# A nanobody against an MGMT family protein from Pyrodictiaceae

The nanobody covers a largely hydrophobic patch of this MGMT family protein, formed by helices and bordered by a short strand and loops near the C-terminus.

Target: MGELDRPYKRKENLIDELVYTIVQLIPIGYTVTYKAIAELLCMHPRRVALALRRNIKPIIVPCHRVVGTRSLGGYTPANVGFKEKLLQLEGALTRSRKLLKRINSAKQLMELIFNCKGRNCIVIDDH

Starting nanobody: QVQLQESGGGLVQAGGSLRLSCAASGNILGLLLVGWYRQAPGKEREFVAAIVGFSNIYYADSVKGRFTISRDNAKNTVYLQMNSLKPEDTAVYYCASGARQYWGQGTQVTVSS

The predicted pose of the binder on its target:
């Protein structure tokens, strides 16, 4: 029996690890919204936020690159001020607090992760 | 680490079908982010289809309605069912895990007219 078929507690761990895997794919200079990750994984944005709050390896999993649609969101390892400085250092956030390469949809995130564009990356939701 | 092995390629007449397999060993998490790509001679490698998480499926426009991606969790295998094949589907097909971190060797698909 594979890990994907195991009881509820193990499935919850896999969900957290899936979120962390996606976040590790966000390059320096980019940010991704909780909404975009949630859409890609077919789950609620609150579940994505929970996974990120549980992240015990913030250096390896760059959770500071995950933001809200209307704000930077929180940053559990420290605070939102520190998150802001990290994003500025990475070139993702300007001094006027504008996010430059913010990914806010599953399609955009899919294009980033799978390195595809346009009609070669059309999202088809009929499963 | 994750090791991937594609199989199921071959020669088929236009209109025919093939099923490709991507068997994974190692870290099972890689099966949650699997994509199929293809590369025809003289062309860049292009995205074909992906399965993300437990049930989210994505296709390139050129294969929508003809190809179906699926995953068998018990066998740690992702499949690409290719129907209504056309000569332009001729390519080496690759599976990739972790959004292109790990690649298989590729399997040749040739569609004769």

Numbering is sequential along each chain, not by an antibody scheme. At the start, the binder's CDR1 lies against target Glu17 and Leu18, CDR2 reaches from Lys11 to Leu40 and Ile124, and CDR3 meets Ile113 and Asn115. Framework residues Tyr37 and Phe47 of the binder flank target Phe114.

All structures are predicted, and each effect comes from comparing computed interface scores, not from measurement. Each step makes substitutions in the reference, the best binder so far.

## Step 1: p.Gly35Glu/p.Phe54Trp/p.Ala99Thr

These substitutions are predicted to weaken binding, so the starting design remains the reference. In CDR1, Glu35 presses against target Phe114, which glycine only grazed, placing a carboxylate beside a nonpolar ring. Trp54 in CDR2 keeps the contacts with target Lys11 and Ile15, while Thr99 in CDR3 leaves target Ile113 for Gln24 and Leu25. The pose shifts, perhaps to accommodate the added bulk.

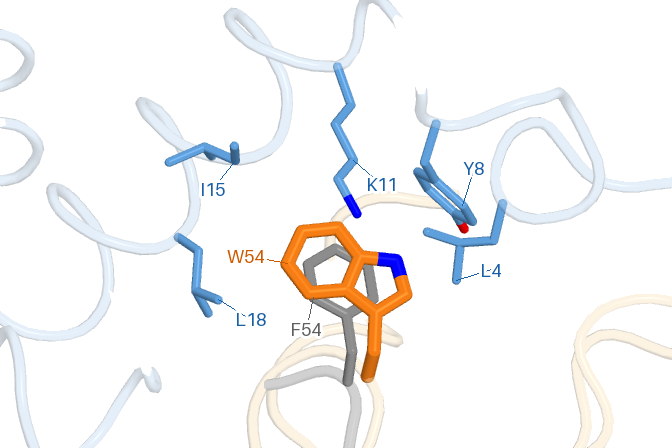
Close-up of p.Phe54Trp near target Lys11 and Ile15, with the old side chain gray, the new one orange and target residues blue. These views use one predicted model apiece and draw its polar contacts as dashes; some don't hold up in repeat predictions, and the text doesn't count them.

## Step 2: p.Leu33Tyr/p.Ser55Thr/p.Asn56Thr

This set is computed to be strongly unfavorable and is dropped. In the reference, CDR1's Leu33 lightly brushes target Leu18, Thr21 and Leu25. In CDR2, Ser55 has no lasting contact and Asn56 hydrogen-bonds to the backbone of target Leu40. The variant cannot be placed reliably, so crowding by tyrosine or loss of that bond is only conjecture.

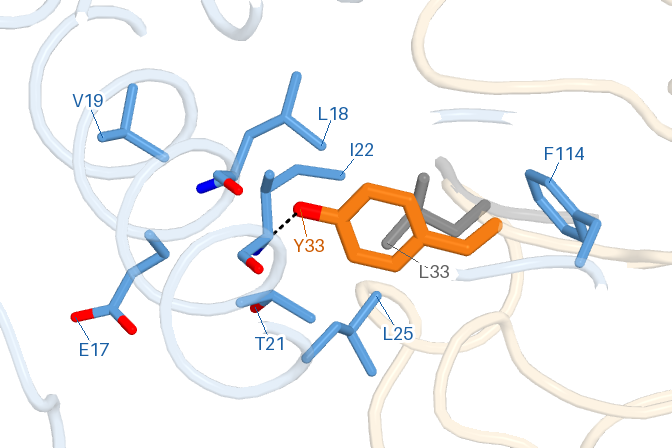
Close-up of p.Leu33Tyr near target Leu18, Thr21 and Leu25.

## Step 3: p.Leu32Met/p.Tyr58Arg

The pair is expected to reduce affinity, and the reference stands. Met32 in CDR1 meets target Leu18 as leucine did. In CDR2, Tyr58 rested against target Leu40, Met110 and Val123, but arginine retains only Met110; a flexible, charged chain probably covers this nonpolar surface less well. The pose shifts, and binder Phe54 leaves target Lys11 and Ile15.

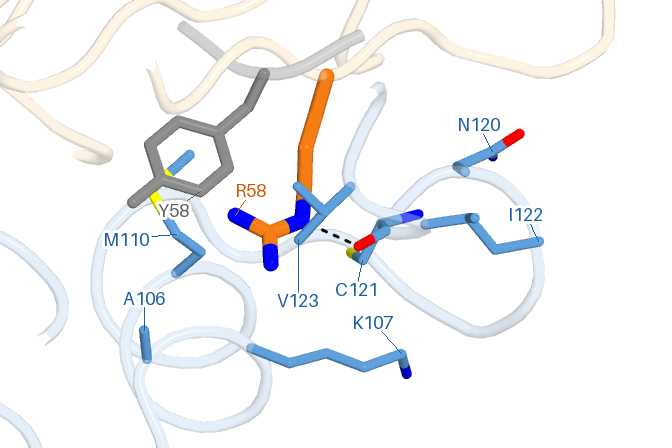
Close-up of p.Tyr58Arg near target Met110 and Val123.

## Step 4: p.Tyr58Phe/p.Tyr59His/p.Arg100Val

The score is essentially unchanged, as is the reference. Phe58 holds target Leu40 and Met110 without Val123, and its CDR2 neighbor His59 only skims the Ile124 that tyrosine lay against. In CDR3, Val100 gives up arginine's contact with target Asn115. These losses may be minor, or offset by binder Leu33 settling against target Ile22.

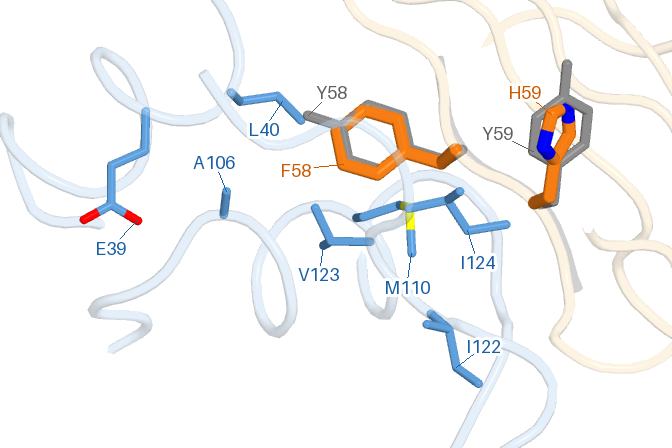
Close-up of p.Tyr58Phe/p.Tyr59His near target Leu40, Met110 and Ile124.

## Step 5: p.Leu32Tyr/p.Tyr58Arg

Predicted binding stays about level, and neither substitution is kept. Tyr32 extends CDR1's contact from target Leu18 to Leu14. In a shifted pose, Arg58 keeps target Met110 but loses Leu40 and Val123, and approaches the like-charged Lys107. Step 3 shares this arginine, so the comparison suggests that tyrosine serves better than methionine at position 32 in its company.

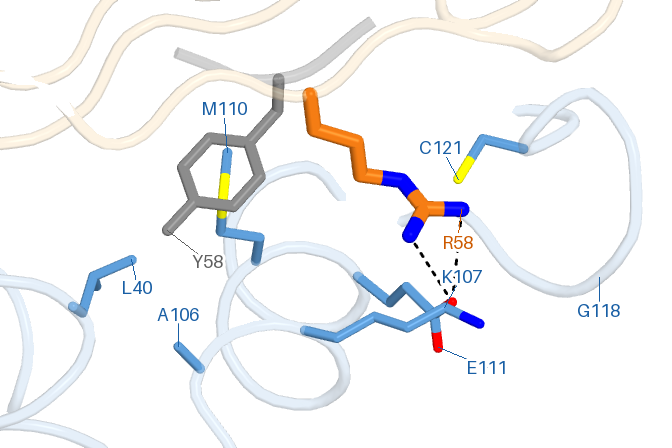
Close-up of p.Tyr58Arg near target Lys107 and Met110.

## Step 6: p.Asn56Arg/p.Tyr58Phe

Together these are predicted to stabilize the complex, and the variant becomes the reference. Arg56 preserves asparagine's hydrogen bond to the backbone of target Leu40, adds one to the backbone of Glu39, and lies along Leu40 and Cys42. Arginine suits such a site, combining an aliphatic stem with hydrogen-bond donors at its tip. Phe58 still covers target Leu40 and Met110. The added contacts belong to Arg56, but its effect is not isolated.

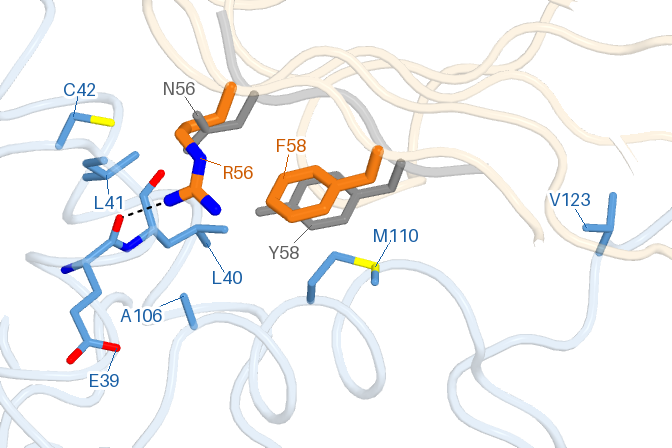
Close-up of p.Asn56Arg/p.Tyr58Phe near target Glu39, Leu40, Cys42 and Met110.

## Step 7: p.Phe54Leu/p.Arg100Ser

This variant is inferior by the score and is set aside. Leu54 does not maintain phenylalanine's contacts with target Lys11 and Ile15. Ser100 loses the hydrogen bond that arginine makes, in the present reference, to the backbone of target Ile113. Both new side chains are smaller and may simply fall short of the surface.

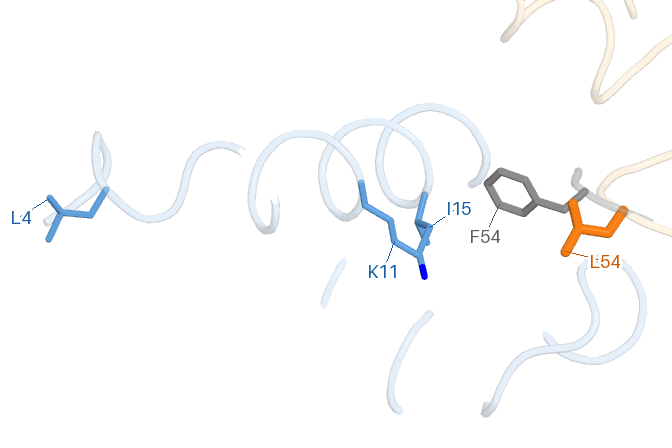
Close-up of p.Phe54Leu near target Lys11 and Ile15.

## Step 8: p.Arg56Asn/p.Gly98Leu/p.Arg100Gln

The computed effect is roughly neutral, so the reference holds. Asn56 bonds to the backbone of target Glu39 and Leu40 but lacks arginine's packing against Leu40 and Cys42. In CDR3, Leu98 grazes target Thr21 and Leu25, where glycine had no stable contact. Gln100 keeps the bond to target Ile113 and also touches Phe114. Gains in CDR3 may balance the loss in CDR2.

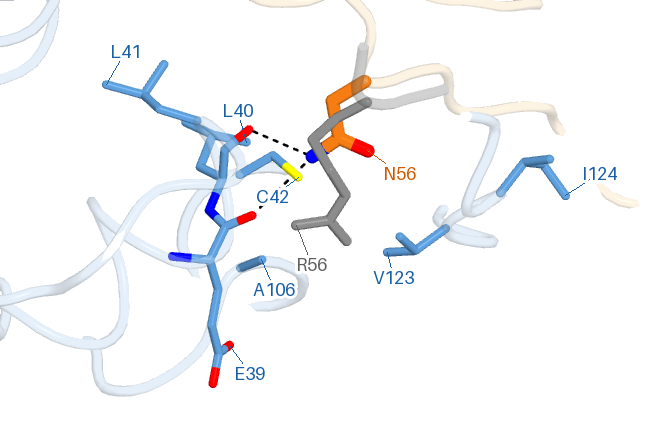
Close-up of p.Arg56Asn near target Glu39, Leu40 and Cys42.

## Step 9: p.Leu32Pro/p.Phe58Trp

A large drop in affinity is expected, and both substitutions are discarded. Pro32 keeps target Leu18 and trades Leu4 for Thr21, while binder Ile28 and Leu29 lose target Glu3 and Glu17. Trp58 leaves target Leu40 and spreads over Lys107, Met110 and Cys121 to Val123. Proline may distort CDR1, or the larger ring may displace CDR2; either way, broader contact does not guarantee a better score.

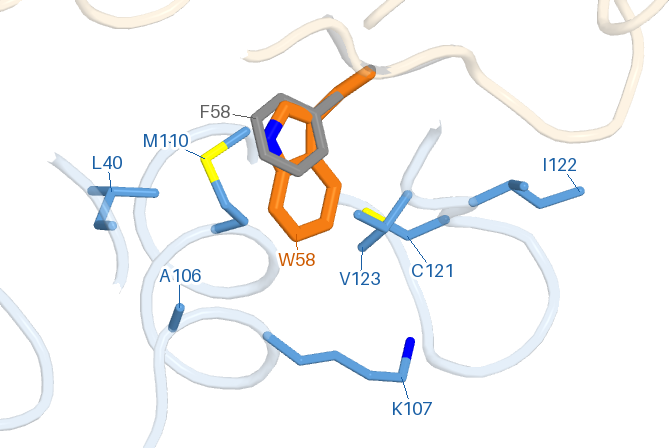
Close-up of p.Phe58Trp near target Leu40, Met110 and Val123, with the old binder laid onto the new pose.

## Step 10: p.Val34Thr/p.Ser55Arg/p.Gln101Ser

This combination is predicted to strengthen binding, and all three substitutions enter the reference. Ser55 only brushed target Cys42, whereas Arg55 rests against it and reaches the terminal His127, forming a hydrogen bond there. Thr34 in CDR1 grazes target Phe114 as valine did, and Ser101 in CDR3 gains a faint contact with Leu25. Binder Ala99 and Arg100 also close against target Phe114, so the benefit could arise in either CDR2 or CDR3.

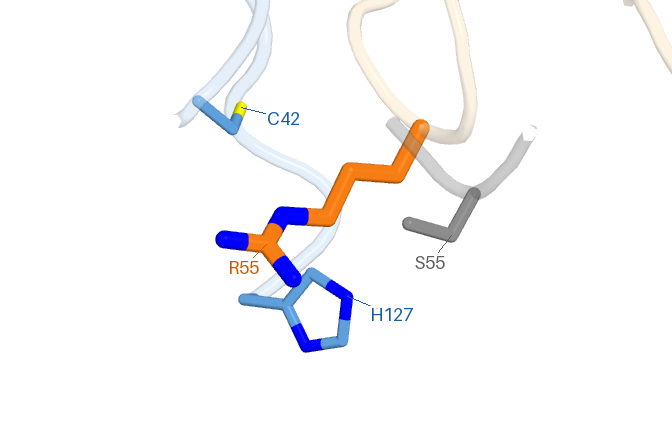
Close-up of p.Ser55Arg near target Cys42 and His127.

## Step 11: p.Arg56Tyr/p.Ile57Leu

These CDR2 substitutions are predicted to destabilize the complex severely and are not retained. In the current reference, Arg56 forms a salt bridge with target Asp125. Tyrosine still touches Asp125 and bonds to the backbone of Glu39, but loses the charge pairing and the Cys42 contact. Leu57 preserves isoleucine's backbone pairing with target Ile124 while losing Asp126. Since uncharged Asn56 was tolerated in step 8, ring bulk or the change at 57 may matter more than charge.

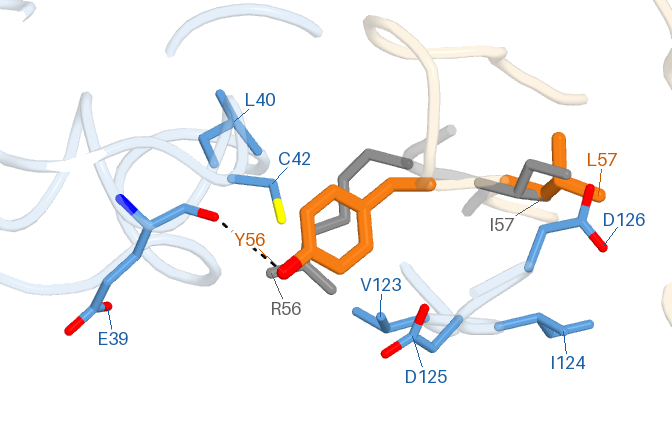
Close-up of p.Arg56Tyr/p.Ile57Leu near target Glu39, Ile124, Asp125 and Asp126.

## Step 12: p.Arg55Trp/p.Phe58Arg

By the score this pair is far inferior, leaving the reference in place. It replaces the arginine that meets target Cys42 and His127 and the ring that covers Leu40, Met110 and Val123. No trustworthy binding geometry emerges, so contacts cannot explain the result. Arg58 had milder outcomes in steps 3 and 5, which suggests that Trp55 or the changed background contributes.

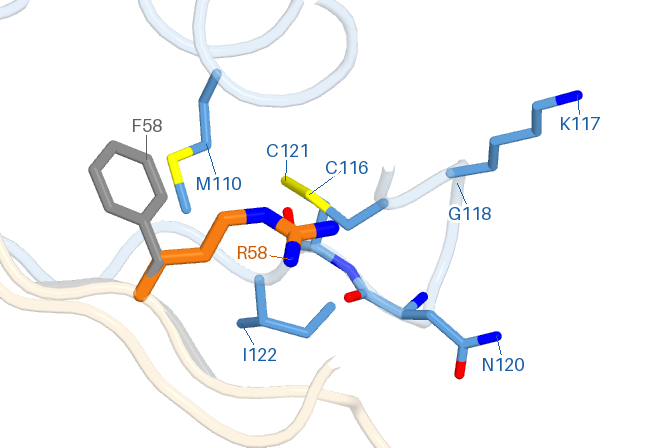
Close-up of p.Phe58Arg near target Met110 and Cys121, with the variant laid onto the earlier design's pose.

## Step 13: p.Arg56Ser/p.Phe58Tyr

Expected affinity hardly moves, and the reference is kept. Ser56 gives up arginine's contacts, including the salt bridge to target Asp125, but hydrogen-bonds to the backbone of Leu40. Tyr58 retains phenylalanine's packing and bonds to that backbone too. Binder Ile28 and Leu32 also pick up target Leu4. The salt bridge thus appears replaceable, at least with these gains.

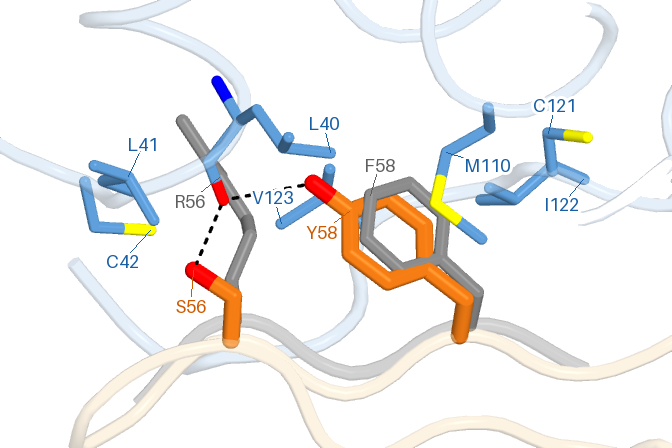
Close-up of p.Arg56Ser/p.Phe58Tyr near target Leu40, Met110 and Val123.

## Step 14: p.Phe54Glu/p.Arg56Val/p.Arg100Met

Binding is predicted to weaken sharply, and the set is dropped. Glutamate replaces the ring beside target Ile15, valine offers no side-chain bond to Glu39 or Asp125, and methionine replaces the arginine that bonds to Ile113. The variant's placement is too uncertain to show which change matters most.

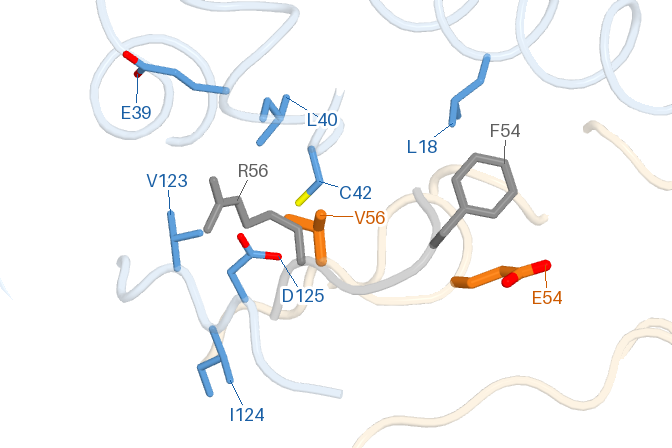
Close-up of p.Phe54Glu/p.Arg56Val near target Leu18, Glu39 and Asp125.

## Step 15: p.Gly53Met/p.Gly98Tyr

The pair is computed to be unfavorable, so the reference stays. Met53 in CDR2 lodges against target Leu18 and Leu41, which glycine only skimmed. Tyr98 meets target Thr21 in place of glycine's faint contact with Leu25. Meanwhile binder Leu33, Phe54 and Arg55 lose their contact with target Ile22, contact with Ile15 and bond to His127, respectively. Methionine may wedge its neighbors away from the surface.

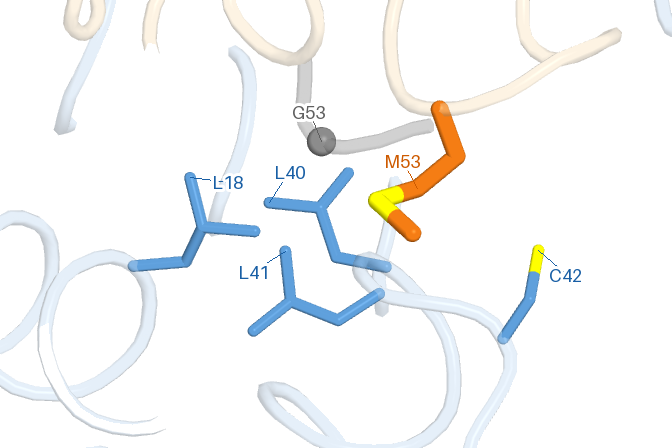
Close-up of p.Gly53Met near target Leu18 and Leu41.

## Step 16: p.Gly98Tyr/p.Arg100Gln

These CDR3 substitutions are expected to enhance affinity and give a new reference. Tyr98 again lays its ring against target Thr21. Gln100 keeps arginine's hydrogen bond to the backbone of target Ile113 and its Phe114 contact, while releasing Asn115. Binder Arg55 loses its bond to target His127 here too, so that bond seems dispensable. With Tyr98 common to both steps, the contrast with step 15 points to a cost of Met53, a benefit of Gln100, or both.

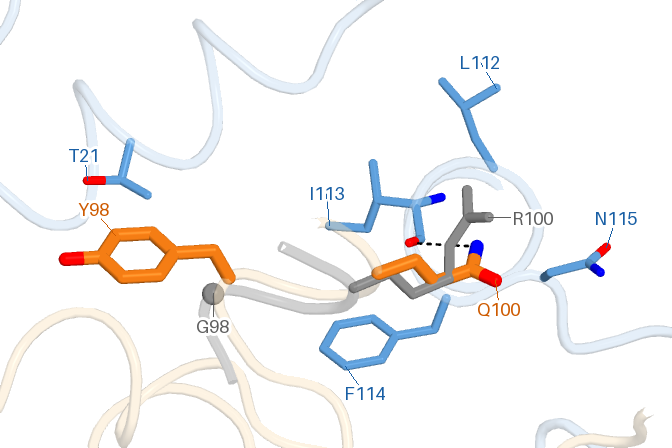
Close-up of p.Gly98Tyr/p.Arg100Gln near target Thr21, Ile113 and Phe114.

## The resulting design

The best design comes from step 16 and carries p.Val34Thr/p.Ser55Arg/p.Asn56Arg/p.Tyr58Phe/p.Gly98Tyr/p.Arg100Gln/p.Gln101Ser. It is far superior to the start by the score, and its interface is predicted with confidence.

Final nanobody: QVQLQESGGGLVQAGGSLRLSCAASGNILGLLLTGWYRQAPGKEREFVAAIVGFRRIFYADSVKGRFTISRDNAKNTVYLQMNSLKPEDTAVYYCASYAQSYWGQGTQVTVSS

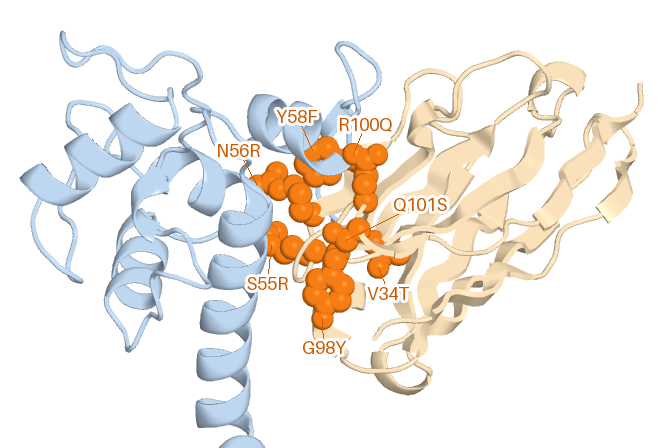
The whole final complex, with the target pale blue, the binder pale orange and side chains that differ from the start as orange spheres.

## What this target wants from a binder

The predictions favor a nonpolar center. Binder Leu33, Phe47, Ala50, Val52 and Ala99 surround target Phe114, while Tyr37 bonds to its backbone. CDR1 leucines cover target Leu18, and Phe54 meets Leu14 and Ile15. Position 58 does best with phenylalanine or tyrosine over target Leu40, Met110 and Val123.

At the rim, the predictions favor hydrogen bonds to the target's backbone. Binder position 56 suits a donor directed at target Glu39 or Leu40: arginine also reaches Asp125, though asparagine and serine are tolerated alongside other changes. Binder residues 57 and 59 pair through their backbones with target Ile124 and Ile122. The best design also places Arg55 against target Cys42, Tyr98 against Thr21 and Gln100 at the backbone of Ile113.

The predictions argue against replacing binder Phe54, enlarging Gly35 or Gly53, and introducing proline at 32, tyrosine at 33, tryptophan at 55, threonine, valine or tyrosine at 56, or arginine or tryptophan at 58. Each of these was tried with other substitutions, so the cautions are inferences from combinations.